# Reading an antibody interface, one edit at a time

The target is a bacterial PIN domain-containing protein: MKYLLDTHILLRWLNNNKVLPISIIEIIANPNNIIFVSSVNTSEITIKKSLGKLEVPDDLEEAIEANKFQKLPITIEHSTYITNLLSYHRDPFDRLLIAQAIVEKLTLLTLDTQMLKYSTHIEKLNWFFLNLTLFFA

The starting binder is an antibody Fv, made of VH and VL chains: VH: QVQLVQSGAEVKKPGSSVKVSCKASGYTFTYYWISWVRQAPGQGLEWMGRILPNHDYTNYAQKFQGRVTITADKSTSTAYMELSSLRSEDTAVYYCARTDGAGGRSFYLDYWGQGTTVTVSS VL: QSVLTQPPSASGTPGQRVTISCSGSSSNIGGNYVNWYQQLPGTAPKLLIYDNNKRPRGVPDRFSGSKSGTSASLAISGLQSEDEADYYCAAWDKSLNAAVFGGGIKLTVL

Backbone model:
């Protein structure tokens, strides 16, 4: 399976003091899965760190390489696809990630219930979002 | 430089347990998996299991489930492997090794400890 | 028996090219990358080739790896006396949810 991480999942995976649901850990830990990390993720992290709004690992690029995550750049197609998204979510980083997941045919891993709403409106694109409303598992 | 230093050789009786340590240095301990691999005298390599210290997440080879426990202490950058109910066929050299990669079809052991000889005899 | 199959031994003379094979299945080599380890007598194994054909820093370019279907090969060109060692192929196995190794091949340099 091919998965794209949302930014909060990525940061929780890298943070040694944050808890993730076991179901997410099992997906990311499975060598048979291909895990993508986007330049949207790193842009969001960098911008929010500069605003003092986010704690970030000192060596983000090293952390990504150590985990063997596949790097996903932003393309013009990704950024223009946003116009096709319904307005359930206003965060531009999240909307870009959803657009990338749709265009690249990736399953977006998220705990955000607003992002999960897009899965019900994207039936023609053969995309599946993992349902992660089970924080407590 | 990446280094994995293991505890010293052990002589054990059948039915007892052994706990081998693996102290890591030269890299961010929580970003990488630690695997345990053993090699019986004159035999090949056998993967036992692994831990991701960041989440205390383990998985074990089916052969060792129920007998092996792999743990990590993030404060000392040390992984441990405990094997219980020892038998003579558990006599082997036990290695820790760093596994990088989560995601993708890549799984390899890039740095190895020096090995710990465990001898099980009555 | 090992999950991956290797011949038990091989030999060559200095300067020769030797090829070491590794055979698996769709659950391991067929779907996942192959890695190779060199083990000198009395020492820990050392990563020699990763992700089918990549060399870690410090491994000479006379070592090369390849994969086709469910089989992999390690080639050693310009064979040297210090290449005398045991060689293991390895991959992740989806069905076993575990890393698997070949039985190892003893390379003798004559």
């Amino acid at each position: 399976m091919k998965y794209l991480l949302d930014t909060h999942i990525l940061l929780r995976w890298l943070n040694n003091n944050k808890v993730l649901p076991i179901s997410i850990i099992e997906i990311i830990a499975n060598p048979n899965n291909i895990i993508f990390v986007s330049s949207v993720n790193t842009s969001e992290i960098t911008i929010k760190k500069s605003l003092g709004k986010l704690e970030v690992p000192d060596d983000l690029e090293e952390a990504i390489e150590a985990n063997k995550f596949q790097k996903l750049p932003i393309t013009i197609e990704h950024s223009t696809y946003i116009t096709n998204l319904l307005s359930y979510h206003r965060d531009p980083f999240d909307r870009l990630l959803i657009a990338q997941a749709i265009v690249e045919k990736l399953t977006l891993l998220t705990l955000d219930t607003q992002m999960l709403k897009y899965s019900t409106h994207i039936e023609k694109l053969n995309w599946f979002f993992l349902n992660l409303t089970l924080f407590f598992a | 430089q990446v280094q994995l230093v293991q505890s010293g050789a052990e002589v054990k009786k059948p039915g007892s347990s052994v706990k081998v340590s693996c102290k890591a240095s030269g890299y961010t301990f929580t970003y990488y998996w630690i695997s345990w691999v053993r090699q019986a005298p004159g035999q090949g390599l056998e993967w036992m299991g692994r831990i991701l210290p960041n989440h205390d997440y383990t998985n074990y080879a089916q052969k060792f489930q129920g007998r092996v426990t792999i743990t990590a202490d993030k404060s000392t950058s040390t992984a441990y492997m405990e094997l219980s109910s020892l038998r003579s066929e558990d006599t082997a050299v036990y290695y820790c090794a760093r596994t990088d990669g989560a995601g993708g079809r890549s799984f390899y052991l890039d740095y190895w400890g020096q090995g710990t000889t465990v001898t099980v005899s009555s | 028996q090992s999950v991956l199959t290797q011949p038990p031994s091989a030999s060559g003379t200095p300067g020769q090219r030797v090829t070491i094979s590794c055979s698996g299945s769709s659950s391991n080599i067929g779907g996942n990358y192959v890695n190779w380890y060199q083990q000198l007598p009395g020492t820990a194994p050392k990563l020699l080739i990763y992700d089918n054909n990549k060399r870690p820093r410090g491994v000479p370019d006379r070592f090369s790896g390849s994969k086709s279907g469910t089989s992999a090969s390690l080639a050693i060109s310009g064979l040297q006396s210090e290449d005398e060692a045991d060689y293991y192929c390895a991959a992740w196995d989806k069905s076993l949810n575990a890393a698997v190794f070949g039985g190892g091949i003893k390379l003798t340099v004559l």

At the site, a target helix presents Ile22, Ile25, Glu26 and Ala29, then leads through a loop bearing Pro31 and Asn32 into a strand. Another helix carries Glu62 to Asn67, with Lys68 just beyond it, and a third contributes Trp13.

Binder residues are marked VH or VL and numbered sequentially along each chain. Every structure and binding effect described here is predicted by computation, and none is measured in a laboratory.

## 1. VL Asn32Phe

Does VL Asn32Phe tend to improve or spoil binding? It is predicted to improve it.

In CDR-L1, the asparagine hydrogen-bonds to target Asn32. Phenylalanine gives up that bond and rests against both target Pro31 and Asn32. Proline offers a nonpolar ring that pairs well with aromatic side chains, which probably makes the trade worthwhile. The edit is carried forward.

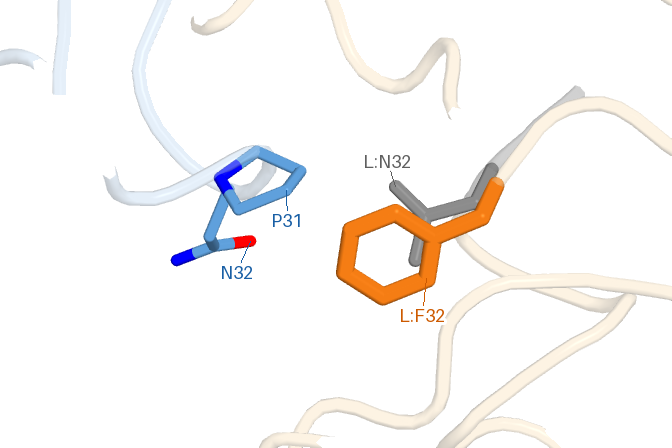
VL Asn32Phe, with the old side chain in gray, the new one in orange, and target Pro31 and Asn32 in blue. These views use one predicted model apiece and draw its polar contacts as dashes; the text counts only contacts that most of the models share.

## 2. VL Phe32Tyr

How does VL Phe32Tyr affect recognition of the target? Modelled recognition suffers.

Tyrosine keeps the contact with target Pro31, but hydrogen-bonds to target Asn32 where phenylalanine lies against it. A hydroxyl must shed water to enter an interface, and the new bond may not repay that cost. VL Phe32 stays.

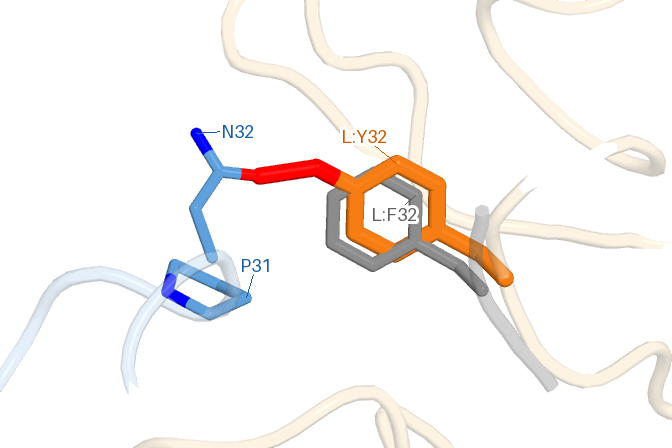
VL Phe32Tyr beside target Pro31 and Asn32.

## 3. VH Tyr57His

Is VH Tyr57His a gain-of-affinity edit? No, it reduces predicted affinity.

This CDR-H2 tyrosine lies along a target helix, covering Ile22, Ile25, Glu26 and Ala29. Histidine retains only the contact with target Ile25. Its smaller, more polar ring seems a poor match for this largely nonpolar surface, and tyrosine is kept.

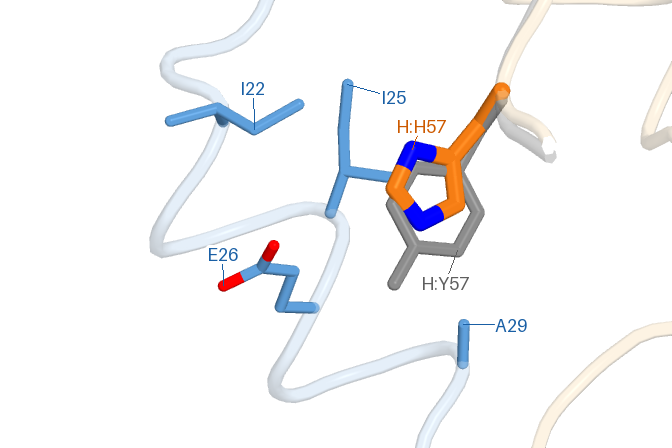
VH Tyr57His with target Ile22, Ile25, Glu26 and Ala29.

## 4. VL Asp51Leu

Would you agree that the VL Asp51Leu candidate binds better than the best design so far? The prediction disagrees: it binds worse.

The CDR-L2 aspartate only grazes target Lys68, and leucine finds no lasting contact. The backbone hydrogen bond between VH Gly101 and target Ala66 also disappears. Opposite charges attract without close packing, so the aspartate may contribute more than its light touch suggests. It stays.

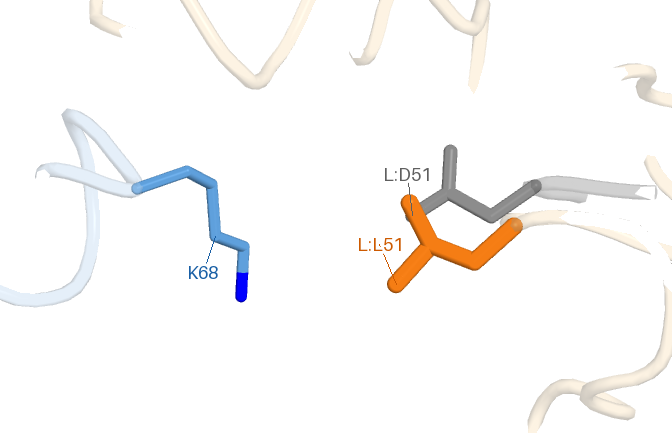
VL Asp51Leu near target Lys68.

## 5. VH Gly103Ala

Does VH Gly103Ala help or hinder binding? In the model, it seems to do neither.

This CDR-H3 glycine brushes target Ile28, Asn30, Pro31, Asn33 and Lys68. Alanine settles against target Ile35, while VL Lys94 loses its contact with target Asn32. There appears to be room for a methyl group but no net benefit, so glycine remains.

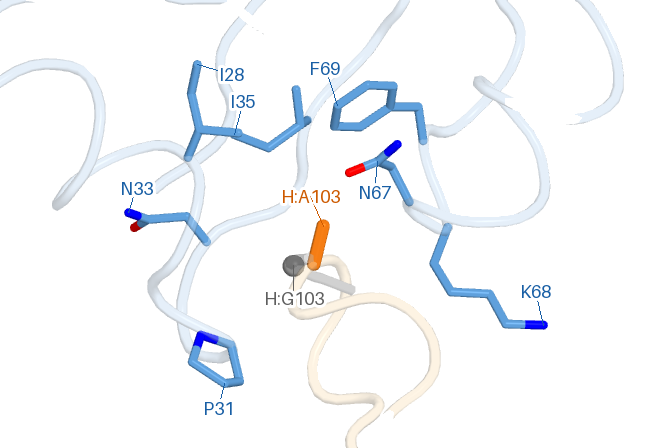
VH Gly103Ala among target residues including Ile28, Pro31, Asn33, Ile35 and Lys68.

## 6. VL Phe32Lys

What does VL Phe32Lys do to recognition? Recognition is predicted to suffer.

Lysine hydrogen-bonds to the backbone of target Pro31 and to target Asn32, which it also lies against. Elsewhere, VH Gly103 gains a backbone bond with target Asn67. What goes missing is the ring resting on the proline. Asparagine, tyrosine and lysine all form hydrogen bonds here and all trail phenylalanine, suggesting that a wholly nonpolar ring suits this loop better. VL Phe32 is retained.

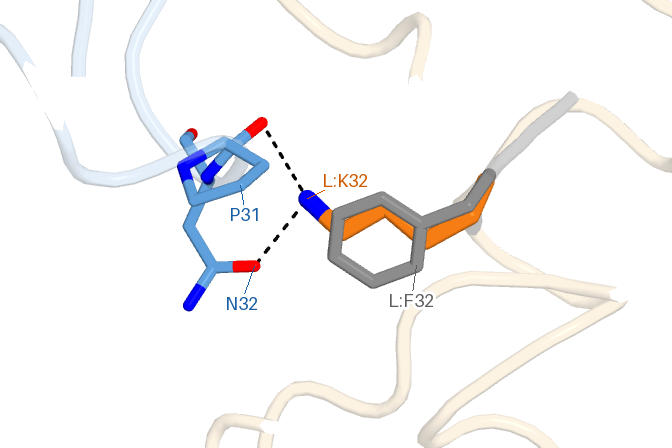
VL Phe32Lys beside target Pro31 and Asn32.

## 7. VH Gly101Val

Does VH Gly101Val raise affinity? No, computed affinity falls sharply.

In CDR-H3, the glycine forms a backbone-to-backbone hydrogen bond with target Ala66. The valine candidate yields no reliable bound structure, so its contacts cannot explain the loss. Plausibly, a branched side chain crowds this close approach or disfavors the bend the loop needs. Glycine stays.

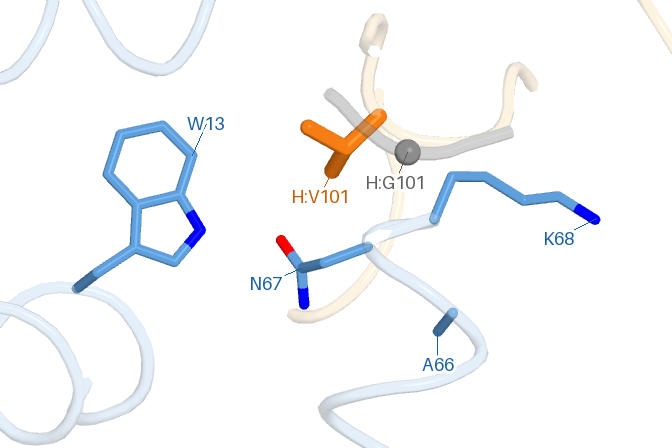
VH Gly101Val with target Trp13, Ala66, Asn67 and Lys68.

## 8. VH Tyr31Trp

Is it fair to call the VH Tyr31Trp candidate a better binder than the best design so far? No, the two are predicted to be about equal.

The CDR-H1 tyrosine sits against target Ala63, and the larger tryptophan extends to target Glu62 and Ala66 as well. The contacts do not explain why the wider coverage brings no gain. Tyrosine is kept.

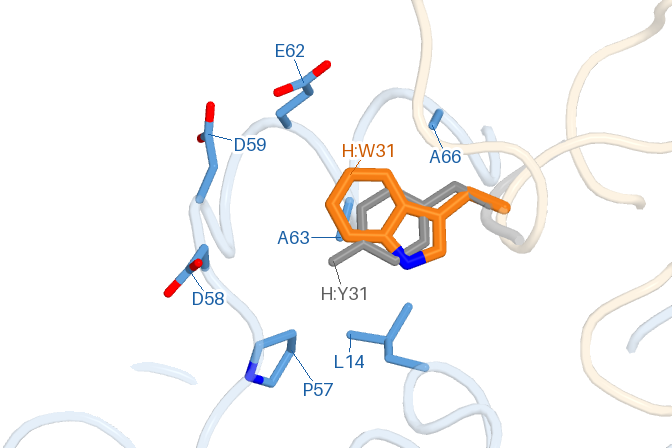
VH Tyr31Trp with target residues including Glu62, Ala63 and Ala66.

## 9. VH Tyr57Phe

Would VH Tyr57Phe improve binding or spoil it? It is expected to do neither.

Phenylalanine covers the same target residues as tyrosine: Ile22, Ile25, Glu26 and Ala29. VL Lys94 slips away from target Asn32, with no evident cost. The comparison suggests that the ring does the work on this helix and the hydroxyl is dispensable. With nothing gained, tyrosine remains.

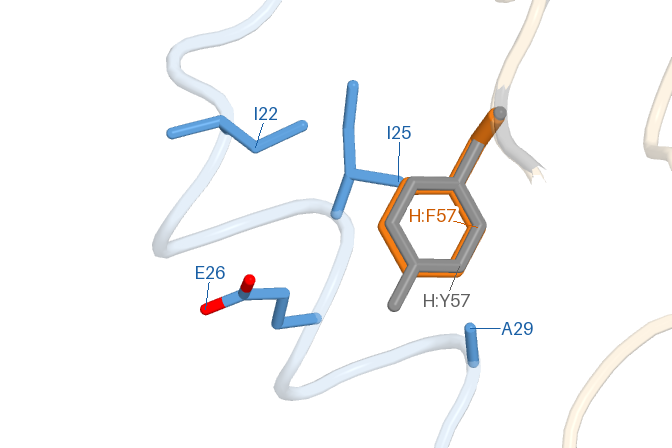
VH Tyr57Phe with target Ile22, Ile25, Glu26 and Ala29.

## 10. VH Tyr57Met

How well does the binder recognize its target after VH Tyr57Met? Less well, according to the prediction.

Methionine still meets target Ile25, Glu26 and Ala29, but misses Ile22. Target Pro31 also gains contact with VH Arg50 and loses it with VL Phe32. Taken with histidine and phenylalanine, this implies that hydrophobicity alone falls short and that the helix prefers a broad, fairly nonpolar ring. The edit is dropped.

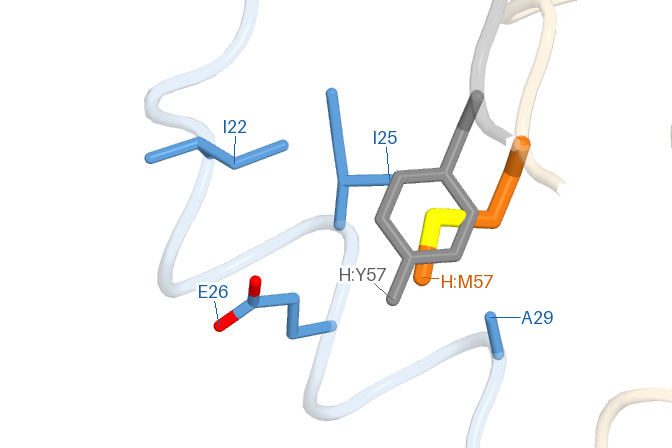
VH Tyr57Met with target Ile22, Ile25, Glu26 and Ala29.

## 11. VH Arg105Tyr

Is VH Arg105Tyr a gain-of-affinity edit? Yes, predicted affinity improves.

The CDR-H3 arginine bonds through its backbone to the backbone of target Pro31. Tyrosine preserves that hydrogen bond and adds packing against target Asn32 and Ile34. The ring probably helps by covering the nonpolar isoleucine where the target's loop becomes a strand. This edit joins VL Asn32Phe in the best design so far.

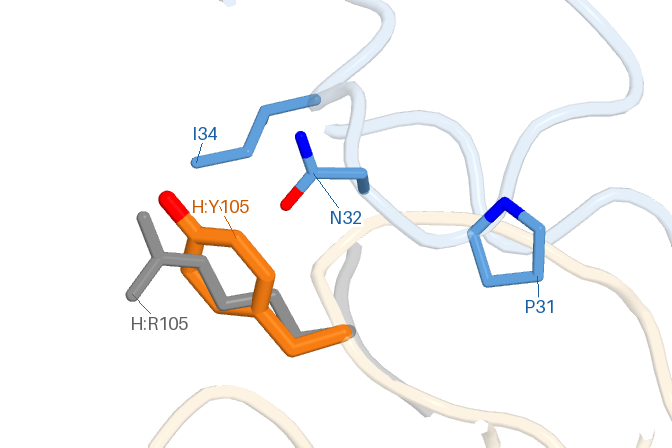
VH Arg105Tyr beside target Pro31, Asn32 and Ile34.

## 12. VH Gly104Gln

Does VH Gly104Gln tend to strengthen or weaken binding? It weakens modelled binding.

Glutamine keeps this CDR-H3 glycine's backbone hydrogen bond with target Asn33. It also leans on target Ile34 and Gln70 and hydrogen-bonds to the latter, so the contacts alone do not account for the loss. Glycine may permit a backbone shape that is costly for glutamine. It is retained.

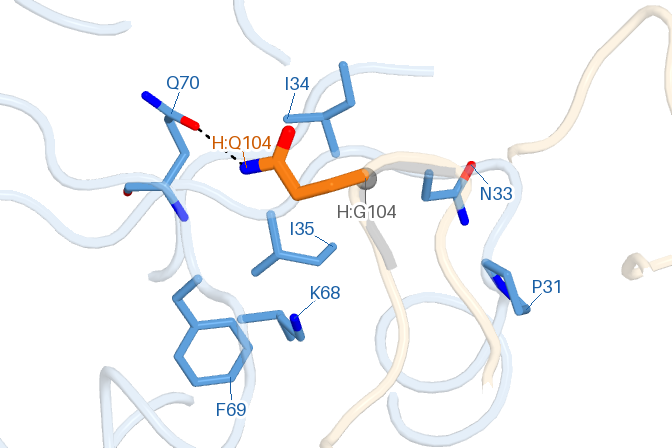
VH Gly104Gln among target residues including Asn33, Ile34 and Gln70.

## 13. VH Asp100Phe

What is the effect of VH Asp100Phe on recognition? Predicted recognition improves.

The CDR-H3 aspartate touches target Lys68 and forms a salt bridge with it. Phenylalanine surrenders the charge pairing and spreads across target Glu65, Ala66 and Lys68. CDR-H1 engages further too: VH Tyr31 hydrogen-bonds to the backbone of target Asp58 and contacts target Glu62, while VH Tyr32 hydrogen-bonds to that same glutamate.

The gain may come from covering the alanine and the hydrocarbon stems of its charged neighbors, from removing a negative charge near an acidic helix, or from the added CDR-H1 contacts. The edit is carried forward.

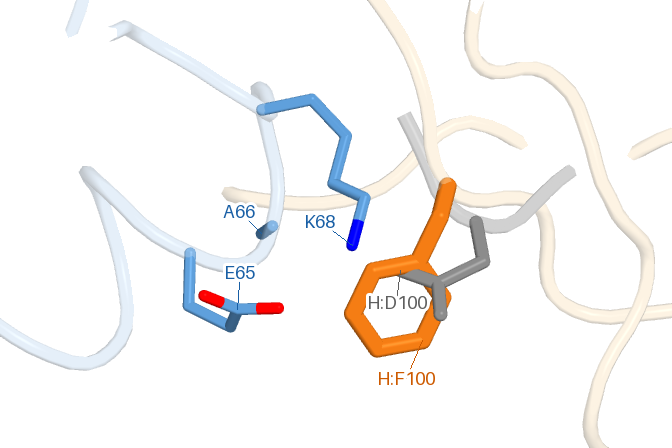
VH Asp100Phe with target Glu65, Ala66 and Lys68.

## 14. VH Tyr105Arg

Would you agree that VH Tyr105Arg makes a better binder than the best design so far? The model disagrees: it is about equal.

The restored arginine only skims target Pro31 and Ile34, lacking tyrosine's backbone bond and close packing. Elsewhere, VH Tyr31 gains a hydrogen bond to the backbone of target Asp59, and VH Gly103 to that of target Ile28, while VH Thr28 loses its bond to target Glu62.

These shifts may offset one another. Tyrosine's earlier advantage is not evident with VH Phe100 present, which suggests that it depends on the surrounding loop. VH Tyr105 stays.

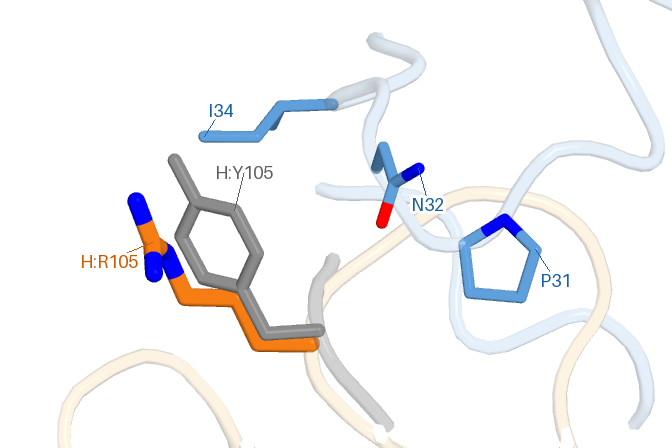
VH Tyr105Arg beside target Pro31, Asn32 and Ile34.

## 15. VH Gly101Ser

Does VH Gly101Ser tend to improve or spoil binding? It is predicted to spoil it.

Serine loses glycine's backbone bond with target Ala66 and makes only glancing contact with target Ala29 and Pro31. VH Tyr32 also lets go of target Glu62, and VH His55 loses its hydrogen bond to the backbone of target Arg12. Since serine and valine both fare worse, even a small side chain here seems to disturb how the loop sits. Glycine is kept.

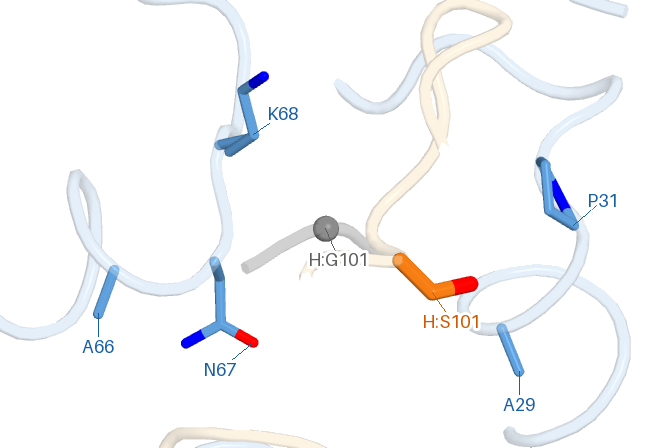
VH Gly101Ser with target Ala29, Pro31, Ala66, Asn67 and Lys68.

## The resulting design

The best design overall combines VL Asn32Phe, VH Arg105Tyr and VH Asp100Phe. It is predicted to bind far better than the start, and its interface is modelled with confidence.

Its sequence is: VH: QVQLVQSGAEVKKPGSSVKVSCKASGYTFTYYWISWVRQAPGQGLEWMGRILPNHDYTNYAQKFQGRVTITADKSTSTAYMELSSLRSEDTAVYYCARTFGAGGYSFYLDYWGQGTTVTVSS VL: QSVLTQPPSASGTPGQRVTISCSGSSSNIGGFYVNWYQQLPGTAPKLLIYDNNKRPRGVPDRFSGSKSGTSASLAISGLQSEDEADYYCAAWDKSLNAAVFGGGIKLTVL

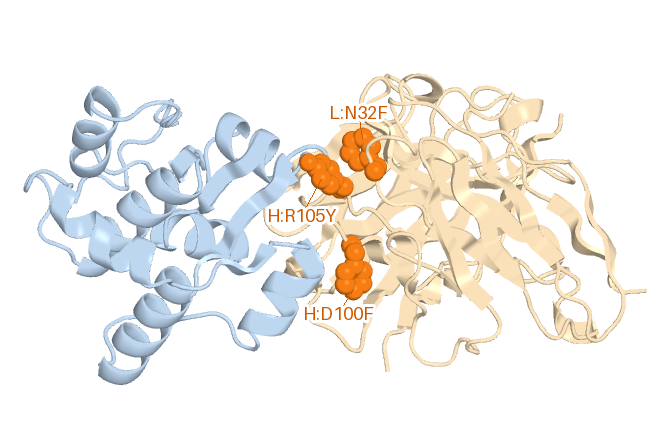
The whole final complex, with the target in pale blue, the binder in pale orange, and side chains that differ from the start as orange spheres.

## What this target wants from a binder

The predictions favor aromatic rings over the target's nonpolar patches. VL position 32 does best with phenylalanine against target Pro31 and Asn32, and VH position 100 prefers phenylalanine to aspartate beside target Ala66. VH position 57 takes tyrosine or phenylalanine along the helix bearing target Ile22 and Ile25. VH Tyr105 suits target Ile34, though arginine does about as well once VH Phe100 is present.

They also favor glycine at VH positions 101 and 104, where the CDR-H3 backbone bonds to target Ala66 and Asn33, and aspartate at VL position 51, which forms a salt bridge with target Lys68 in the final model. VH Leu52, Asn54 and His55 gather around target Trp13, but no candidate tests them.

The predictions argue against polar replacements for VL Phe32, histidine or methionine at VH position 57, leucine in place of VL Asp51, glutamine at VH position 104 and, above all, a bulky side chain at VH position 101. Added contacts alone are a poor guide: the favored designs place rings on the target while preserving the close backbone approach of CDR-H3.